# Side-chain replacements in a nanobody against a BON domain-containing protein

The target is a BON domain-containing protein from Actinomycetes, possibly a single domain of it.

Target sequence: MRAGTFELVVSTVLSPALVAAFDGFTVSRIDSGRTYLVGWVDDQARLNGLLELMADLTIELVSVNRIPDVSMSD

Its site comprises a loop, Thr12 to Ser15, and the helical residues Pro16, Ala17, Leu18, Ala20, Ala21, Leu53, Asp56 and Leu57.

The binder is a 122-residue nanobody with three binding loops, CDR1 to CDR3, numbered sequentially rather than by an antibody scheme.

Starting sequence: QVQLQESGGGLVQPGGSLRLSCAASGFTLSTGIASWVRQAPGEGREWVSSIFFKIDSSYYADSVKGRFTIARDNVKNTLYLLMDSLKSDDTAVYYCAKGDSYNGDLGDPDYWGQGTQVTVSS

Modelled complex:
């Protein structure tokens, strides 16, 4: 897997403690009871670790998307 | 019977250290999330630190990173907060809290202690 910026969307509003568990991710927005997290993922192992984290904490994942590096372009 | 009881608070000078304890009964510190939360006079509650038992990982608010350490003792079924380099801004009532990771409402703890007062004054 190529490194890049990812968006994780989860189906609950995360507390500060839970946001802190997603090391390297920040909340981009909270909308309709969902939390949108954005962060850098170095490799597949890190992504798998995030999926395991969500499963271990019973956090329902809505989507995982790679964000293009050209988000500032017109 | 699920109970959390904090102890170890007190008056300390800036730069000092304290060790807070939270004795748990009616459950074990092996699942879910345990947290320390503080409330200064006239302010809302502020998250300080949490330990996620299943992944054995600990996390801290930026305001306390590098100065506070959360820990547990499974034999005594006790959660600790080791507080170093205390500042006047750390003055608050400190609560321990426990949440079940199985409920999906992971930032809203199911159980709270009564709190212990920490006062940092020159």
């Amino acid at each position: 897997m190529r490194a890049g910026t990812f968006e994780l969307v989860v189906s609950t509003v995360l507390s500060p403690a839970l946001v802190a568990a997603f090391d390297g991710f920040t909340v981009s927005r909270i909308d309709s009871g969902r939390t949108y997290l954005v962060g850098w993922v170095d490799d597949q192992a890190r992504l798998n670790g995030l999926l395991e984290l969500m499963a271990d904490l019973t956090i329902e994942l809505v989507s995982v998307n790679r964000i293009p590096d050209v988000s500032m372009s017109d | 019977q699920v109970q959390l009881q904090e102890s170890g608070g007190g008056l300390v000078q800036p730069g000092g250290s304290l060790r807070l304890s939270c004795a748990a009964s009616g459950f074990t510190l092996s699942t879910g999330i345990a947290s320390w939360v503080r409330q200064a006079p006239g302010e809302g509650r502020e998250w300080v630190s949490s330990i996620f038992f299943k992944i054995d990982s600990s996390y801290y608010a930026d305001s306390v990173k590098g100065r506070f350490t959360i820990a547990r003792d499974n034999v005594k079924n006790t959660l600790y907060l080791l507080m170093d380099s205390l500042k006047s801004d750390d003055t608050a009532v400190y609560y321990c809290a426990k949440g079940d990771s199985y409920n999906g409402d992971l930032g809203d703890p199911d159980y709270w202690g009564q709190g212990t007062q920490v006062t940092v004054s020159s």

All structures and binding changes here are computed, not observed in experiments. Each candidate modifies the best design so far, and replaced residues always belong to the binder.

## Arginine in place of Lys54

Is arginine in place of Lys54 likely to raise or lower affinity?

Prediction: Likely to lower it. Neither this CDR2 variant nor the starting design can be placed reliably on the target, so contacts offer no explanation.

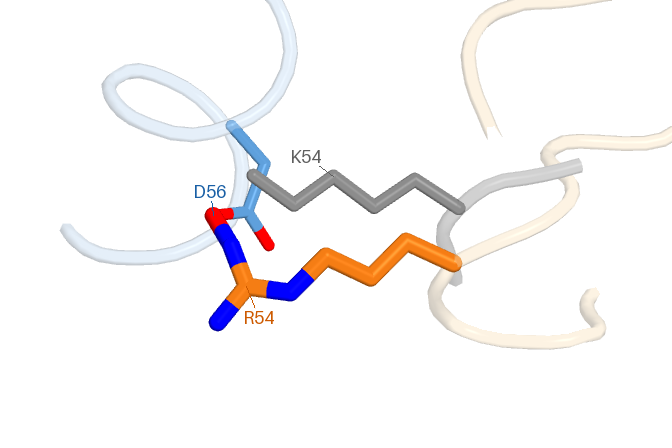
Arginine (orange) in place of Lys54 (gray), with target Asp56 (blue). Only one of the repeated predictions is pictured each time, with dashes for its possible hydrogen bonds; the text follows the consensus of the predictions, so the two can differ.

## Alanine in place of Gly104

Is binding preserved with alanine in place of Gly104?

Prediction: Preserved and improved. The binder now adopts a credible pose, although Ala104 makes no lasting target contact. Alanine is less flexible than glycine and may steady CDR3. The replacement is kept.

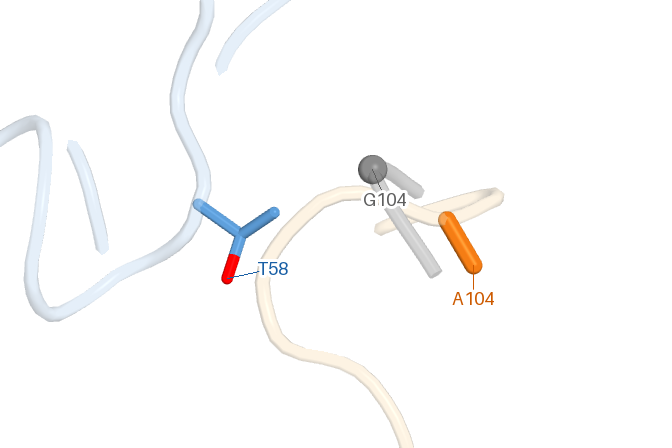
Alanine in place of Gly104, with target Thr58.

## Tyrosine in place of Ser50

Does tyrosine in place of Ser50 weaken the interaction?

Prediction: Yes, greatly. Ser50 in CDR2 grazes target Ala17, and with tyrosine no dependable pose remains. The ring may be too large for the space.

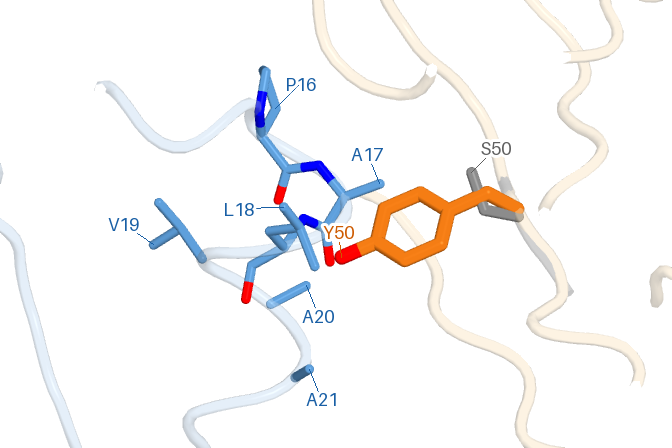
Tyrosine in place of Ser50, overlaid on the earlier pose, with target Pro16 to Ala21.

## Leucine, glutamate, methionine and glutamine at 50, 52, 102 and 103

With leucine in place of Ser50, glutamate of Phe52, methionine of Tyr102 and glutamine of Asn103, is the binder better, worse or equivalent?

Prediction: Far worse. Previously, Phe52 rests against target Ala17, Leu18 and Leu57, and Tyr102 against Leu57, while Ser50 and Asn103 brush Ala17 and Thr12 respectively. The candidate has no reliable placement. Charge on that hydrophobic patch is a plausible cause, but no replacement is isolated.

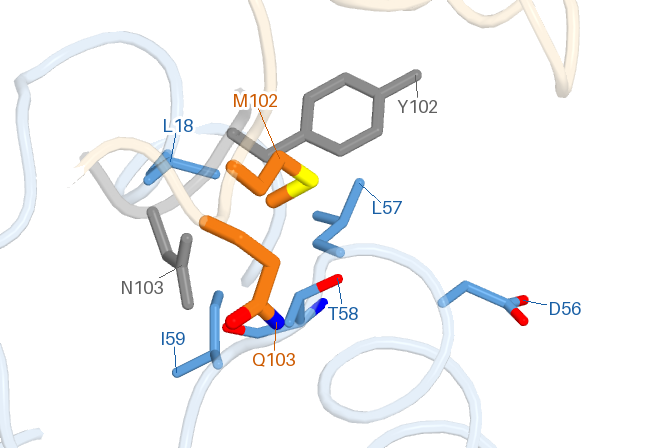
Glutamine in place of Asn103 and methionine of Tyr102, overlaid on the earlier pose, with target Leu18 and Asp56 to Ile59.

## Tyrosine in place of Pro109

With tyrosine in place of Pro109, how does the candidate compare with the best design so far?

Prediction: It binds better. Neither residue consistently touches the target, but binder Asn103 gains a hydrogen bond to target Ser15, suggesting that CDR3 settles differently. Tyr109 is carried forward.

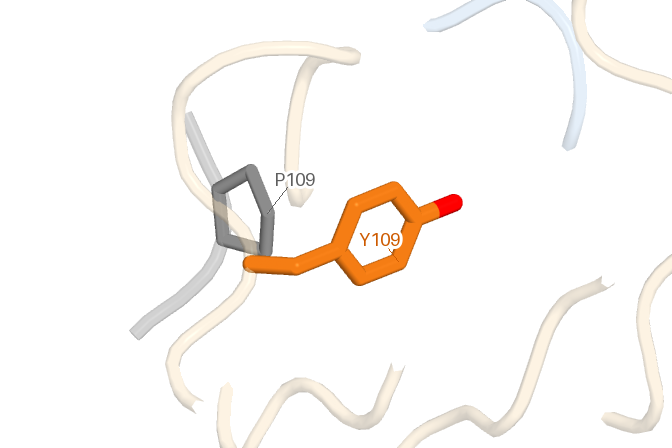
Tyrosine in place of Pro109, with no target residue near enough to draw.

## Valine in place of Phe52

Is affinity likely to rise or fall with valine in place of Phe52?

Prediction: Likely to fall sharply. The CDR2 ring spans target Ala17, Leu18 and Leu57, whereas valine leaves the pose uncertain. Though hydrophobic, valine is probably too short to bridge them.

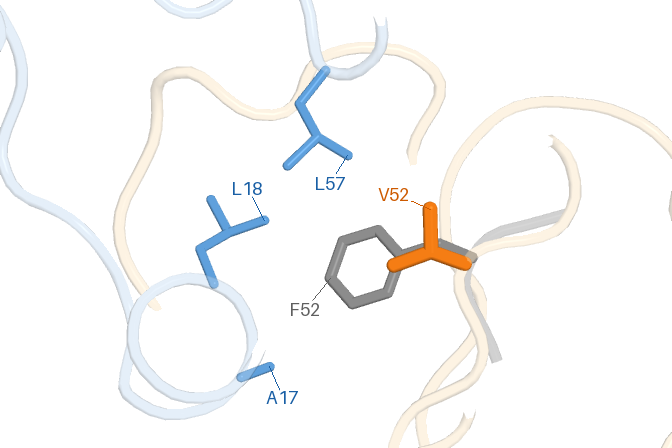
Valine in place of Phe52, with target Ala17, Leu18 and Leu57.

## Isoleucine in place of Ser50

Does binding hold up with isoleucine in place of Ser50?

Prediction: No, it is greatly reduced. Serine's light touch on target Ala17 gives way to an unresolved complex. As with tyrosine, crowding is the likely reason.

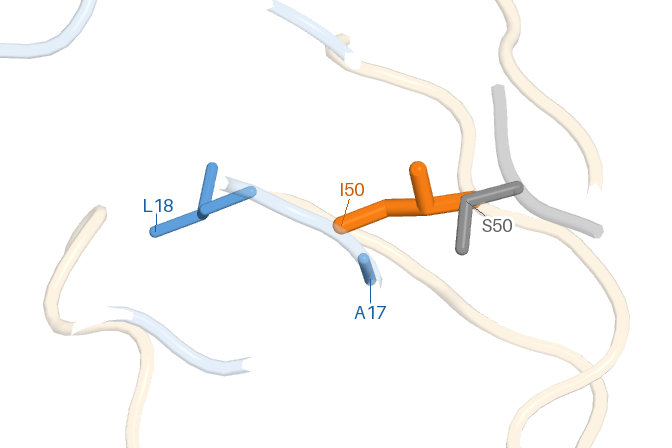
Isoleucine in place of Ser50, with target Ala17 and Leu18.

## Tryptophan in place of Asn103

Does tryptophan in place of Asn103 weaken the interaction?

Prediction: Yes, severely. Asn103 in CDR3 hydrogen-bonds to target Thr12 and Ser15 and to the backbone of Val13 and Ser15, while leaning on Leu18. Tryptophan only skims Leu18 and Leu57. A new hydrogen bond from binder Tyr102 to target Thr58 apparently cannot compensate.

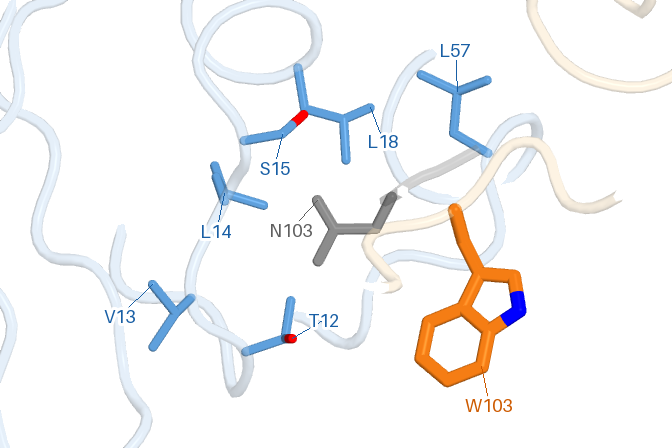
Tryptophan in place of Asn103, with target Thr12 to Ser15, Leu18 and Leu57.

## Leucine in place of Asn103

Does leucine in place of Asn103 give a better, worse or equivalent binder?

Prediction: A much worse binder. The hydrogen bonds to the target loop vanish, leaving a faint contact with Leu18, although binder Asp105 now presses against target Ser15. Leucine is roughly asparagine's size, which points to the polar amide as the important feature.

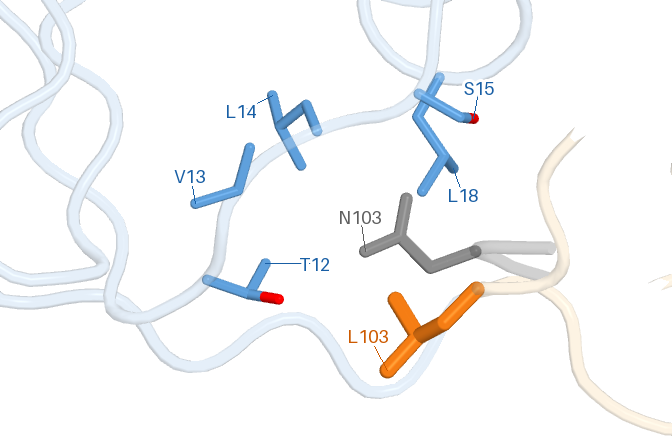
Leucine in place of Asn103, with target Thr12 to Ser15 and Leu18.

## Serine in place of Tyr59

How does serine in place of Tyr59 compare with the best design so far?

Prediction: It binds worse. Tyr59 in CDR2 covers target Ala20 and Ala21. Serine retains Ala20 and hydrogen-bonds to the Ala17 backbone, but loses Ala21. Covering these small nonpolar residues seems worth more than the added bond.

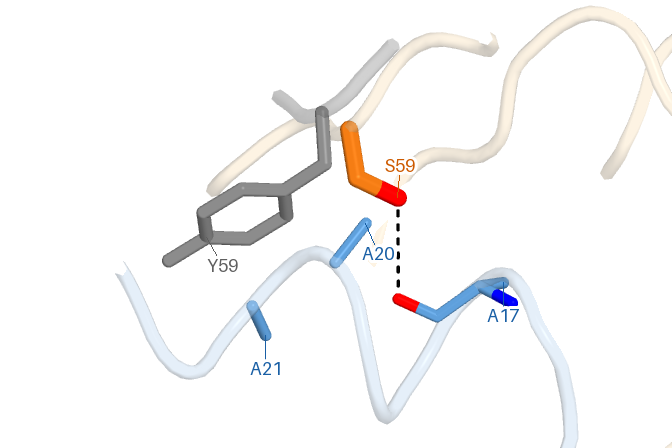
Serine in place of Tyr59, with target Ala17, Ala20 and Ala21.

## Glycine in place of Asn103

Is the binder likely to gain or lose affinity with glycine in place of Asn103?

Prediction: Likely to lose affinity. Asparagine's network shrinks to a backbone-to-backbone hydrogen bond with target Ser15. The loss is milder than with tryptophan or leucine, perhaps because glycine still lets the loops approach.

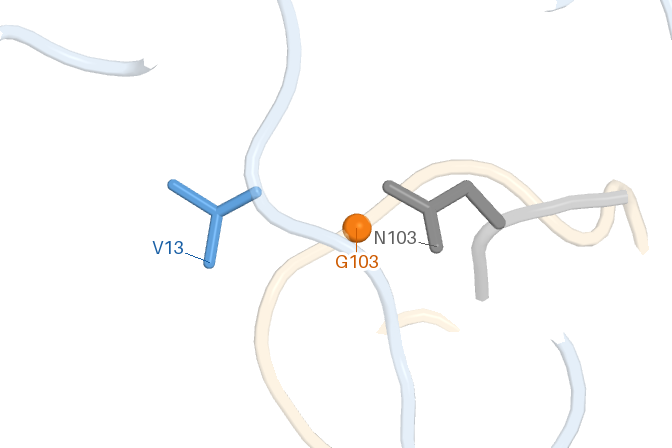
Glycine in place of Asn103, with target Val13 and the old binder overlaid on the new pose.

## Phenylalanine in place of Tyr59

Is binding preserved with phenylalanine in place of Tyr59?

Prediction: Yes, essentially preserved. Both rings lie against target Ala20 and Ala21, so the hydroxyl appears dispensable. With no clear gain, Tyr59 stays.

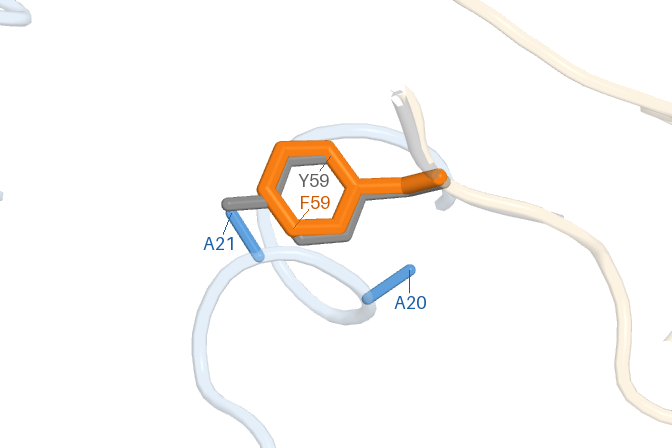
Phenylalanine in place of Tyr59, with target Ala20 and Ala21.

## Isoleucine in place of Tyr102

Does isoleucine in place of Tyr102 weaken the interaction?

Prediction: Yes, it does. Either side chain at this CDR3 position meets target Leu57, so the contacts do not explain the loss.

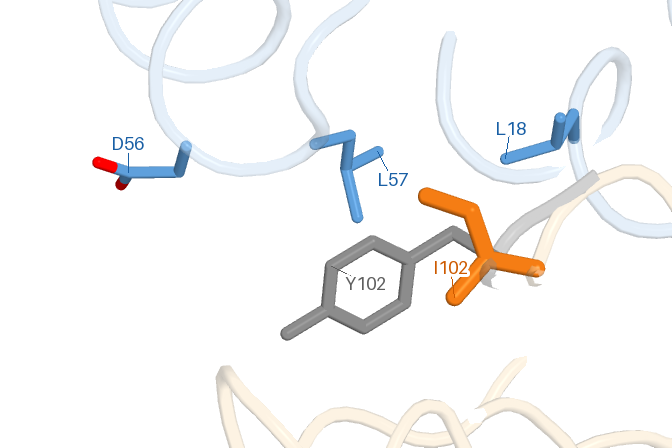
Isoleucine in place of Tyr102, with target Leu18, Asp56 and Leu57.

## Arginine in place of Lys54, revisited

With Ala104 and Tyr109 present, is arginine in place of Lys54 better, worse or equivalent?

Prediction: Worse again. Both positively charged residues sit against target Asp56. Arginine's broader tip may fit less well, but the contacts show no difference.

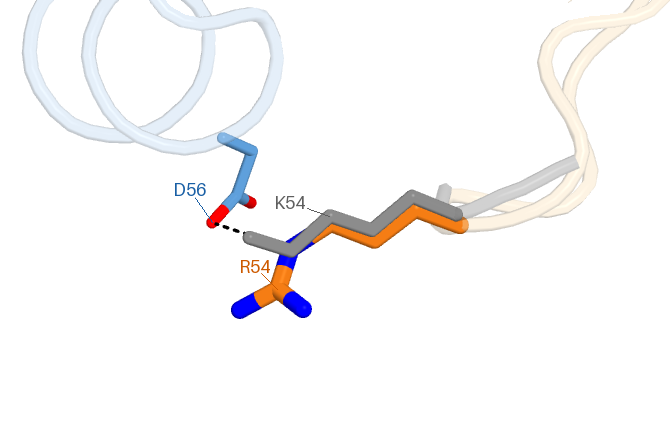
Arginine in place of Lys54, with target Asp56.

## Alanine, serine, aspartate and leucine at 58, 99, 101 and 102

With alanine in place of Ser58, serine of Gly99, aspartate of Ser101 and leucine of Tyr102, how does the candidate compare with the best design so far?

Prediction: It binds better. Leu102 takes over tyrosine's hydrophobic contact with target Leu57. Positions 58 in CDR2 and 99 and 101 in CDR3 have no persistent contact before or after. The gain cannot be assigned to any one replacement, and all four are kept.

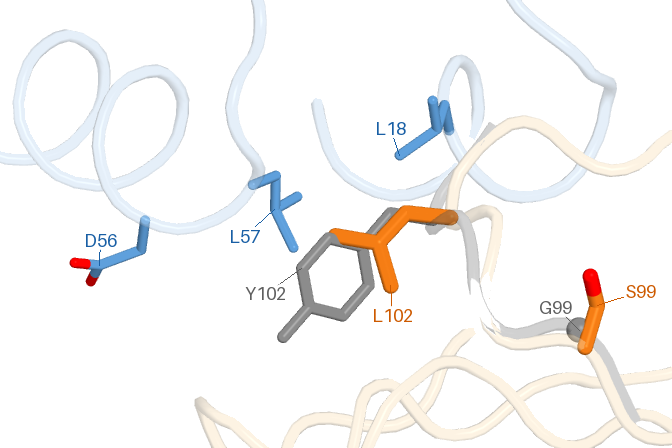
Leucine in place of Tyr102 and serine of Gly99, with target Leu18, Asp56 and Leu57.

## Valine, glutamine, tyrosine and leucine at 55, 59, 103 and 105

Is affinity likely to rise or fall with valine in place of Ile55, glutamine of Tyr59, tyrosine of Asn103 and leucine of Asp105?

Prediction: Likely to fall steeply. Beforehand, Ile55 meets target Asp56 and Leu57, Tyr59 covers Ala20 and Ala21, Asn103 bonds to Val13 and Ser15, and Asp105 grazes Ser15 and Pro16. Afterwards, no convincing pose emerges. Losing Asn103 may suffice, though the others could contribute.

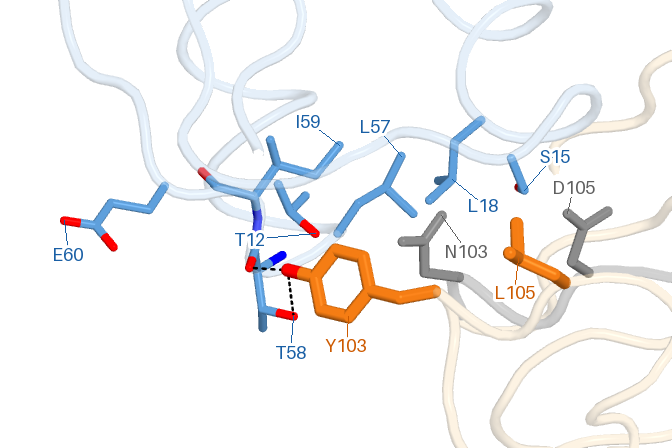
Tyrosine in place of Asn103 and leucine of Asp105, with target residues including Thr12, Ser15, Leu18 and Leu57.

## Glutamate, methionine, leucine and aspartate at 33, 52, 55 and 102

Is binding preserved with glutamate in place of Ile33, methionine of Phe52, leucine of Ile55 and aspartate of Leu102?

Prediction: No, it is much reduced. Ile33 in CDR1 originally brushes target Ala17, while the other three converge on target Leu57. The candidate's placement is uncertain. New charges beside nonpolar surface and the missing ring are both plausible causes, inseparable here.

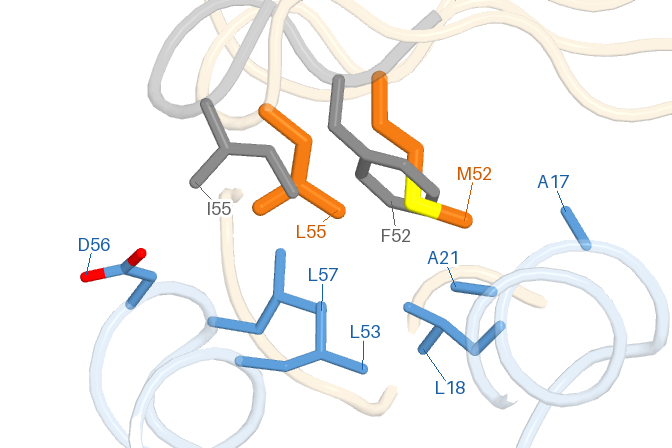
Methionine in place of Phe52 and leucine of Ile55, with target Ala17, Leu18, Ala21, Leu53, Asp56 and Leu57.

## Glutamate, asparagine and valine at 100, 105 and 106

Do glutamate in place of Asp100, asparagine of Asp105 and valine of Leu106 weaken the interaction?

Prediction: No, it tightens. Asp105 only skims target Ser15 and Pro16, whereas Asn105 nestles against Ser15. The other two CDR3 positions make no stable contact in either design. A neutral amide may suit this uncharged spot, though its effect is not isolated. All three are kept.

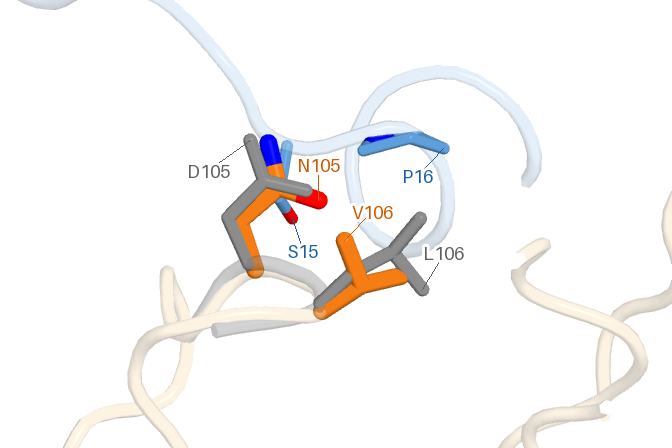
Asparagine in place of Asp105 and valine of Leu106, with target Ser15 and Pro16.

## What the target wants from a binder

This last candidate is the best overall, with a confidently modelled interface and far better predicted binding than the start. It carries Ala58, Ser99, Glu100, Asp101, Leu102, Ala104, Asn105, Val106 and Tyr109.

Final sequence: QVQLQESGGGLVQPGGSLRLSCAASGFTLSTGIASWVRQAPGEGREWVSSIFFKIDSAYYADSVKGRFTIARDNVKNTLYLLMDSLKSDDTAVYYCAKSEDLNANVGDYDYWGQGTQVTVSS

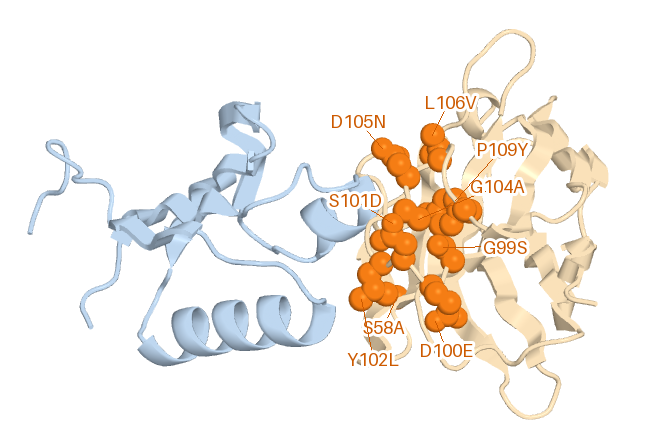
The final complex, with the target pale blue, the binder pale orange and side chains that differ from the start as orange spheres.

The predictions favor hydrophobic cover for the target's helices: binder Phe52 across Ala17, Leu18 and Leu57, an aromatic ring at 59 over Ala20 and Ala21, and leucine or tyrosine at 102 against Leu57. Binder Ile55 meets target Asp56 and Leu57, and framework Trp47 meets Pro16, Ala17 and Ala20, though neither is tested alone.

At the target's loop, they favor binder Asn103, whose amide can both donate and accept hydrogen bonds, with Asn105 alongside. Ala104 and Tyr109 also help, probably by shaping CDR3.

They disfavor bulk at binder position 50, valine at 52, arginine at 54, serine at 59, isoleucine at 102 and, at 103, glycine or especially a large hydrophobic side chain.